Editing a minibinder against a Hymenobacter response regulator

The target is a response regulator receiver protein from Hymenobacter.

Target sequence: MDTLIIDDNPTGIFLTTRLLRREGQPADVITAFVSPVEAVAFFRQQVLTGPLPQLVLLDLNMPLLSGWDVLDALKPLEAHLLDRCVFYVLTSSLAPADAARARQYPLVAGVLHKPLDGAKIQAMHARLQQTRPT

Starting binder sequence: SYYFRLPFSEEVDKMLDSMAEFIEKKAEKSGKTEEEAAEELQAKNPGALIEFLKALSKANKKRFREILKQFLEDN

All structures and outcomes described here are computed predictions, not laboratory measurements.

1. Q: Binder Y2 rests on target V34 and pairs with its backbone, while binder L6 pairs with target I30 and packs against I30 and T17. What does Y2W+L6M do? A: The pair is predicted to be neutral, so the starting design remains the reference. Both residues keep their contacts, and W2 and M6 add hydrogen bonds involving backbone atoms with target E38 and R21, respectively. Hydrophobic replacements seem tolerable here, with the strand pairing intact.

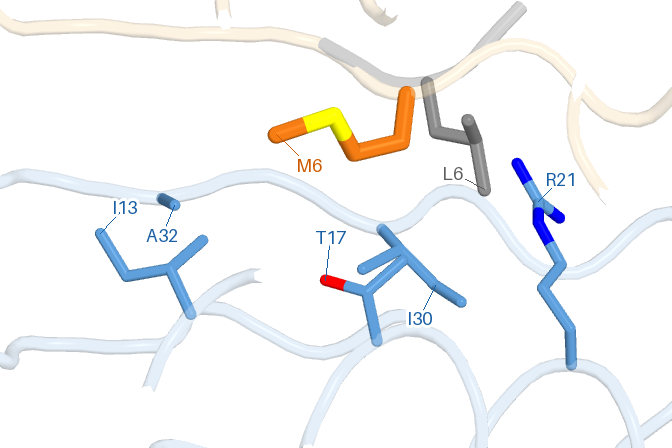
L6M near target T17, R21 and I30, with the old side chain gray, the new one orange and target residues blue. Here and below, any dashes link polar atoms that lie close in one sampled model; the text counts only contacts that most of the models share.

2. Q: Binder R5 lies across target V29 and T31, and binder E39 hydrogen-bonds to target N9 and touches T11. How does R5M+E39Y fare? A: Predicted affinity hardly moves. M5 keeps only T31, and Y39 leans on N9 without the hydrogen bond. Target R18 changes a salt-bridge partner, from binder E24 to D17, so the gains and losses may cancel.

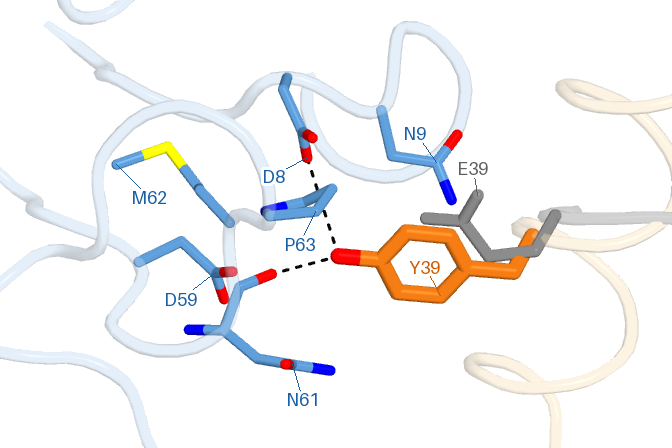
E39Y near target D8, N9 and D59, with the old binder laid onto the new pose.

3. Q: Binder F8 sits in a loop against target P26. What happens with F8M+E39A, which also removes the side chain that bonds to target N9? A: It scores level with the reference. M8 reaches both P26 and A27, while A39 only grazes target T11. The N9 hydrogen bond has now gone twice without a net cost, which suggests it is dispensable.

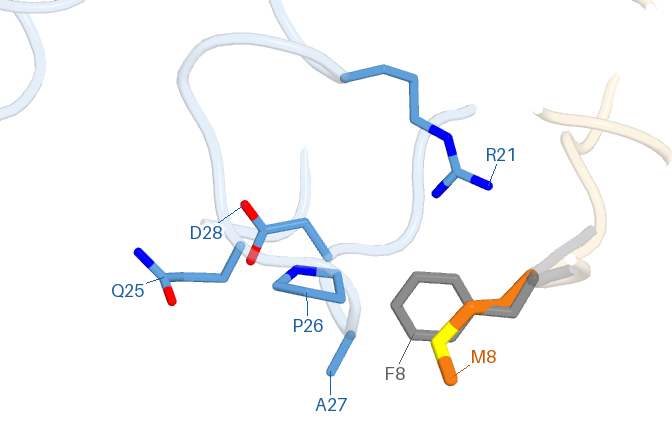
F8M beside target P26, A27 and D28.

4. Q: Binder D13, in the first helix, forms a salt bridge with target R21, and binder E39 meets target N9 and T11. What if both charges are reversed, in D13K+E39R? A: Predicted affinity falls. K13 finds no lasting partner, and R39 scarcely reaches N9. Position 39 has tolerated other replacements, so suspicion falls on the lysine placed near R21, although arginine at 39 could carry its own cost.

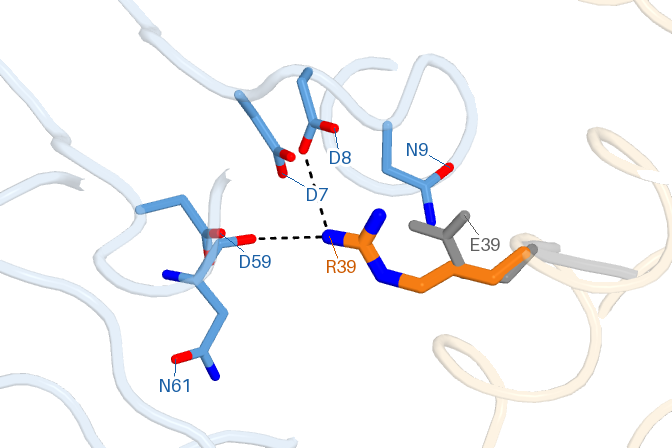
E39R near target D7, D8 and N9, with the old binder laid onto the new pose.

5. Q: Binder R5 covers target V29 and T31, and binder I50, in the third helix, touches target P10. What do two aromatic rings do, in R5F+I50W? A: The variant is expected to be a weaker binder. F5 only brushes target I30 and T31, and W50 meets V34 instead of P10. The rings may fit less well than the side chains they replace, but their effects cannot be separated.

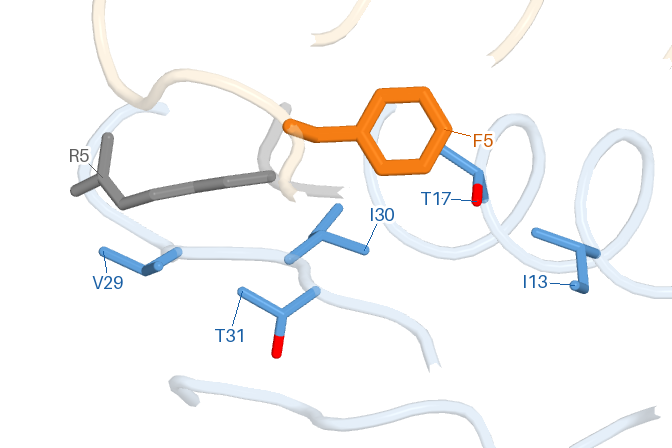
R5F beside target V29, I30 and T31.

6. Q: Binder L6 packs against target T17 and I30, and binder L53 against target I13. What follows from L6I+L53K? A: It scores far below the reference, and no reliable bound pose emerges, so there are no new contacts to read. Lysine may put a charge against a hydrophobic patch, and isoleucine, branching close to the backbone, may not fit where leucine and methionine do.

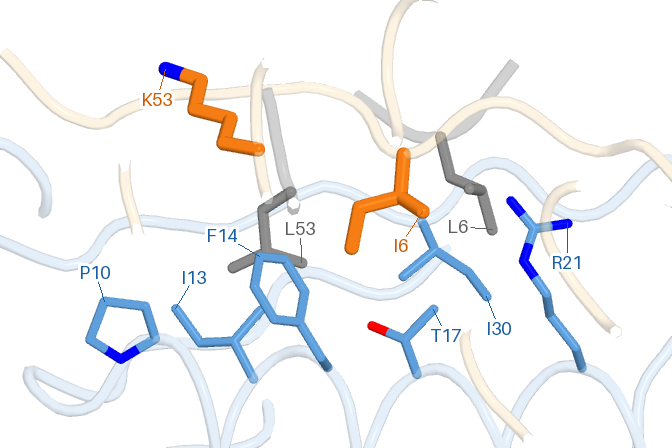
L6I+L53K with target I13, F14, T17 and I30.

7. Q: Binder F4 pairs with the backbone of target A32 and packs on V34, while binder I50 touches target P10. What does shrinking both, in F4L+I50A, do? A: The pair is predicted to be beneficial and becomes the reference. L4 keeps the pairing and packs on target T17 and A32, while A50 has little contact with P10. The binder's N-terminus also rearranges. Its Y2 gives up backbone pairing with target V34 and lies on T31, F33 and F42, while its Y3 meets target I13, F33 and V34 and pairs with A32. The smaller side chains probably make room for this arrangement, though neither edit can claim it alone.

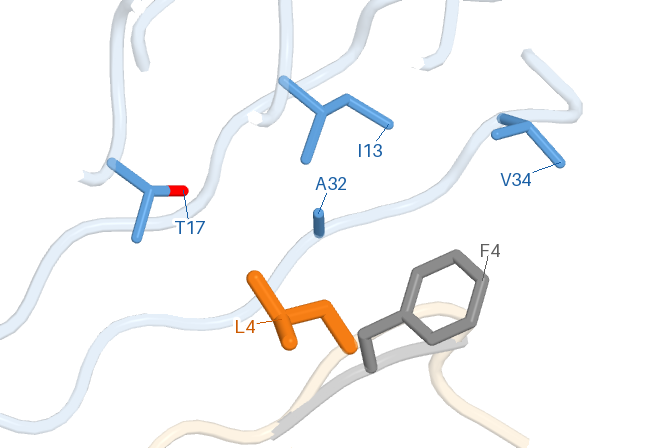
F4L among target I13, T17, A32 and V34.

8. Q: Binder Y3 now spans target I13, F33 and V34, whereas binder A38, in the second helix, just grazes target T11. How does Y3T+A38T compare? A: It is predicted to impair binding. T38 packs on T11, but T3 retains only F33 and loses the A32 pairing. Binder Y2 leaves T31, F33 and F42 for V34. The ring at position 3 may help hold the rearranged N-terminus in place.

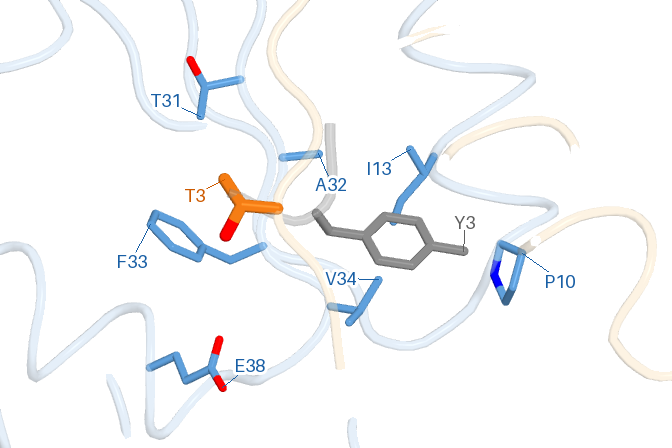
Y3T near target I13, A32, F33 and V34.

9. Q: Binder Y2 lies against the target's L4, T31, F33 and F42, and binder D13 bridges to target R21. What is the effect of Y2F+D13G? A: Predicted affinity falls sharply. F2 moves to target V34, binder Y3 loses I13, V34 and its A32 pairing, and G13 hardly meets R21. The tyrosine hydroxyl could matter, but glycine both removes a salt bridge and tends to loosen a helix, so the cause is uncertain.

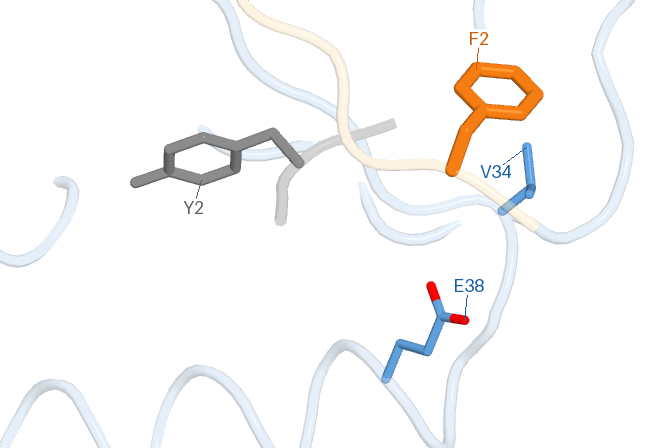
Y2F near target V34 and E38, with the old binder laid onto the new pose.

10. Q: With binder Y2 on the patch around target F33 and F42, and binder R5 on target T31, what does Y2A+R5I bring? A: The pair is predicted to be strongly deleterious. I5 still packs on T31, but A2 only skims target A32 through S35 and E38, and binder Y3 loses the same contacts as in trial 9. Since position 5 keeps its partner, the missing tyrosine is the likelier cause.

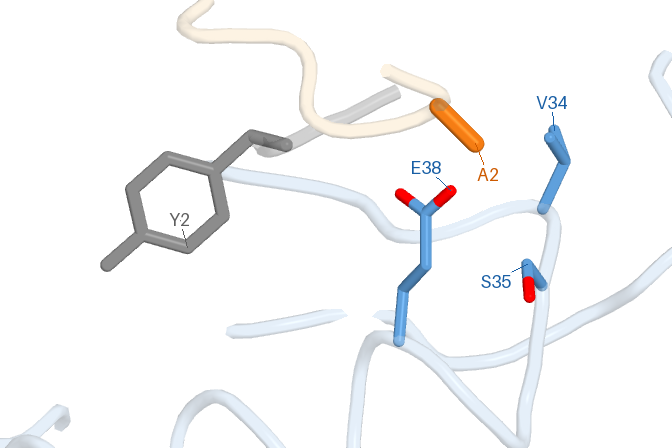
Y2A near target V34, S35 and E38, with the old binder laid onto the new pose.

11. Q: Binder L6 pairs with target I30 and packs against I30 and R21, and binder Q42 hydrogen-bonds to target N9 and T11 while touching P10. Where does L6R+Q42H land? A: Far below the reference in predicted affinity, with no dependable pose. Arginine would bring positive charge close to R21, at a site that has accepted only leucine and methionine. Histidine might also upset the hydrogen bonds, and there are no new contacts to decide between these explanations.

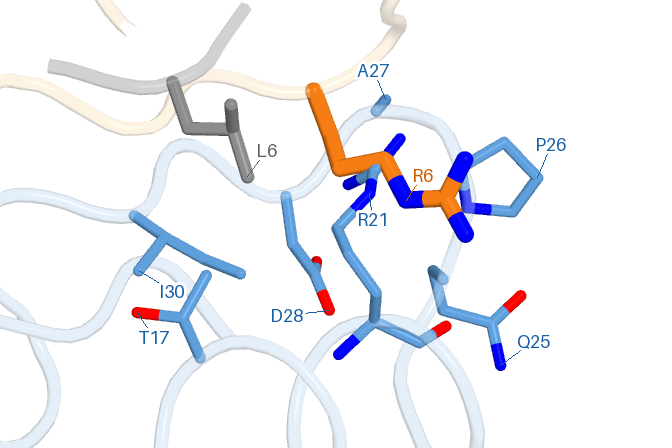
L6R near target T17, R21 and I30, with the variant laid onto the earlier design's pose.

12. Q: Binder L4 packs on target T17 and A32, while binder D17 has no regular partner. What does L4V+D17W change? A: The pair is predicted to be neutral, and the reference stays. V4 keeps A32 but loses T17. W17 spreads over target R18, R21 and R22, while binder E24 loses its salt bridge to R18. Tryptophan can pack well against arginine, but here that may only offset the losses.

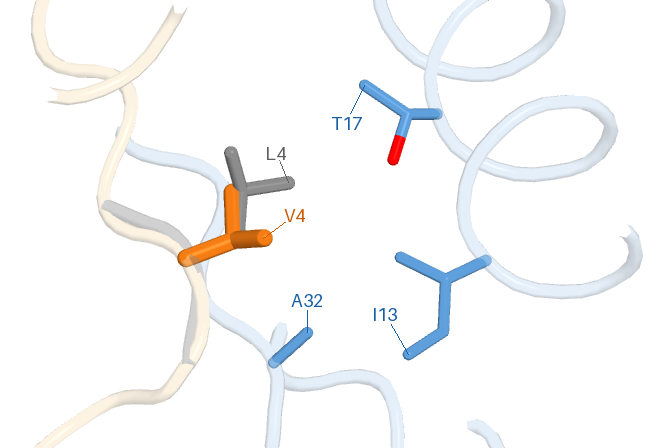
L4V with target I13, T17 and A32.

13. Q: Binder F8 touches target P26, and binder F52, in the third helix, packs on target F14. What comes of replacing both rings, in F8P+F52L? A: This is predicted to improve binding, and it becomes the reference, carrying F4L+I50A with it. P8 rests on target A27, and L52 makes no persistent target contact. The contacts do not explain the gain. Proline might stiffen the loop, or leucine might settle better within the binder.

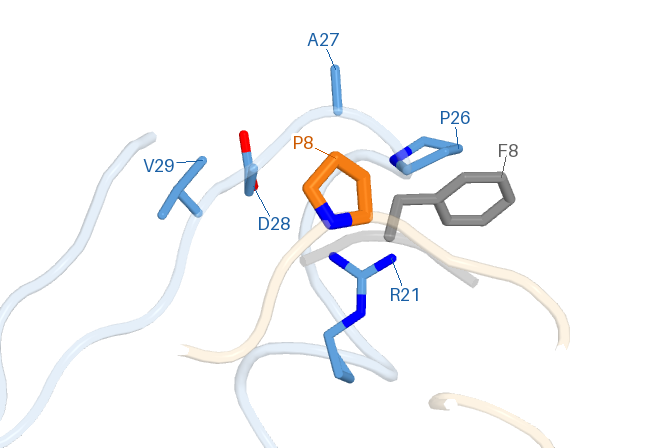
F8P beside target P26, A27 and D28.

14. Q: Binder L4 sits on target T17 and A32, and binder A38 lightly touches target T11. What do longer side chains do, in L4M+A38H? A: The variant scores below the reference. M4 adds target I13, I30 and T31, and H38 packs on T11, F14 and L15. Meanwhile binder I23 loses target F14, and binder E24 loses a salt bridge to target R22. The added bulk may displace the first helix, so touching more of the target need not help.

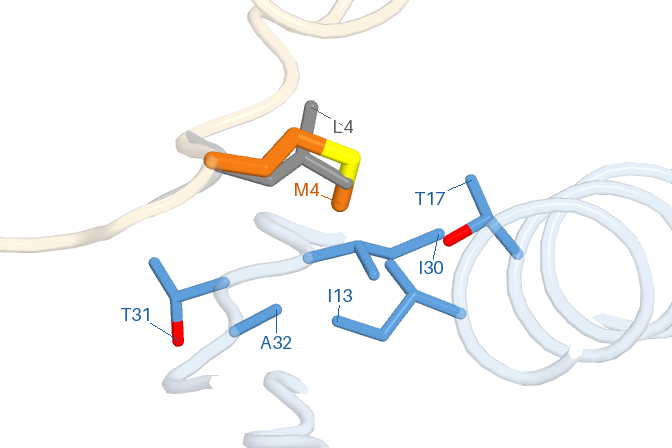
L4M among target I13, T17, I30, T31 and A32.

15. Q: Binder Y2 covers target T31, F33 and F42, while binder Q42 now only skirts target N9, P10 and T11. How does Y2S+Q42N do? A: It is expected to be a much weaker binder. S2 hydrogen-bonds to target V34, S35 and E38, and N42 remains marginal. Binder Y3 again loses I13, V34 and its A32 pairing. The new polar contacts apparently cannot replace the packing of the two tyrosines.

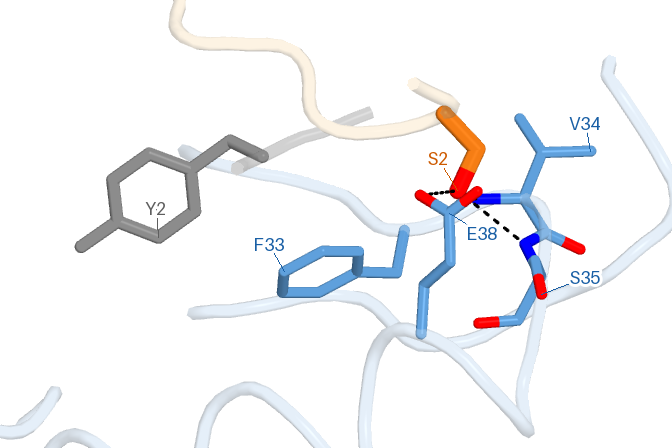
Y2S near target V34, S35 and E38, with the old binder laid onto the new pose.

16. Q: Binder Y2 lies on that same patch, and binder R5 on target V29 and T31. What about Y2S+R5F? A: Predicted affinity again drops steeply. S2 makes the same hydrogen bonds, binder Y3 suffers the same losses, and F5 keeps only V29. A similar result with a different partner edit points to Y2S as the main cause.

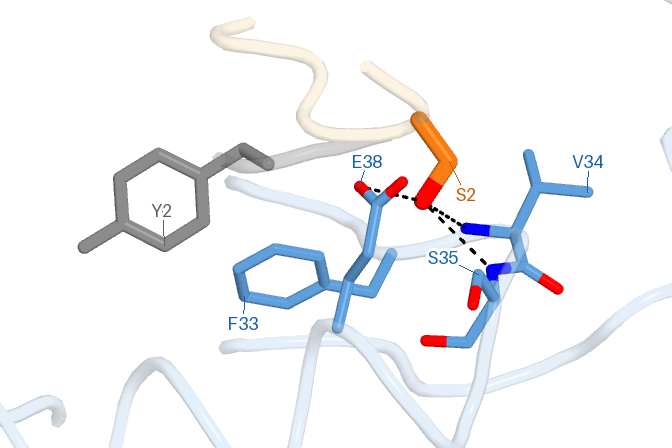
Y2S beside target F33, V34 and E38, with the old binder laid onto the new pose.

The best design is the reference from trial 13, F4L+F8P+I50A+F52L. It is predicted to bind far better than the starting design, and its interface is modelled with confidence.

Final binder sequence: SYYLRLPPSEEVDKMLDSMAEFIEKKAEKSGKTEEEAAEELQAKNPGALAELLKALSKANKKRFREILKQFLEDN

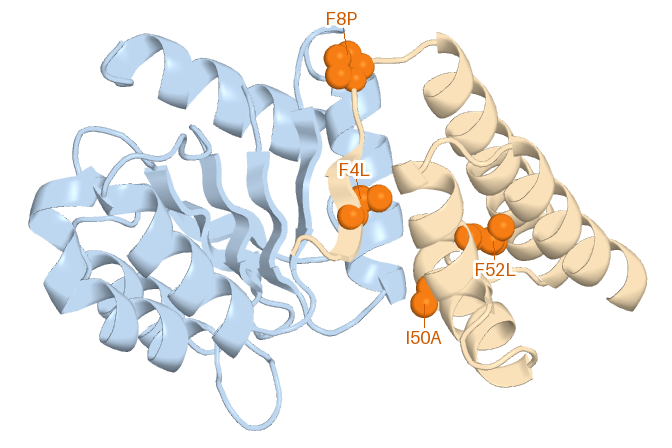
The final complex, with the target pale blue, the binder pale orange and the side chains that differ from the start as orange spheres.

What does this target want? The predictions favor a binder strand that pairs with the backbone of target I30 and A32. They favor tyrosine at binder position 2, lying on target T31, F33 and F42, and at position 3, reaching target I13, F33 and V34. Tryptophan at 2 is tolerated in the starting arrangement, but after the N-terminus shifts, every variant replacing Y2 scores far lower. Position 4 suits a compact aliphatic side chain such as leucine, and position 6 suits leucine or methionine.

In the helices, the favored design sets hydrophobic L16, M19, I23 and L53 against target F14, and L49 against target P10 and T11. Its acidic D13 meets target R21, while E24 and E34 meet target R18. Proline at 8, alanine at 50 and leucine at 52 are favored as parts of paired edits, and position 39 is fairly permissive.

The predictions argue against trading the tyrosines for small side chains, placing positive charge near target R21 or at binder position 53, using phenylalanine at 5, and adding bulk at 38 or 50. Each of these cautions comes from paired edits, with the firmest support for keeping Y2.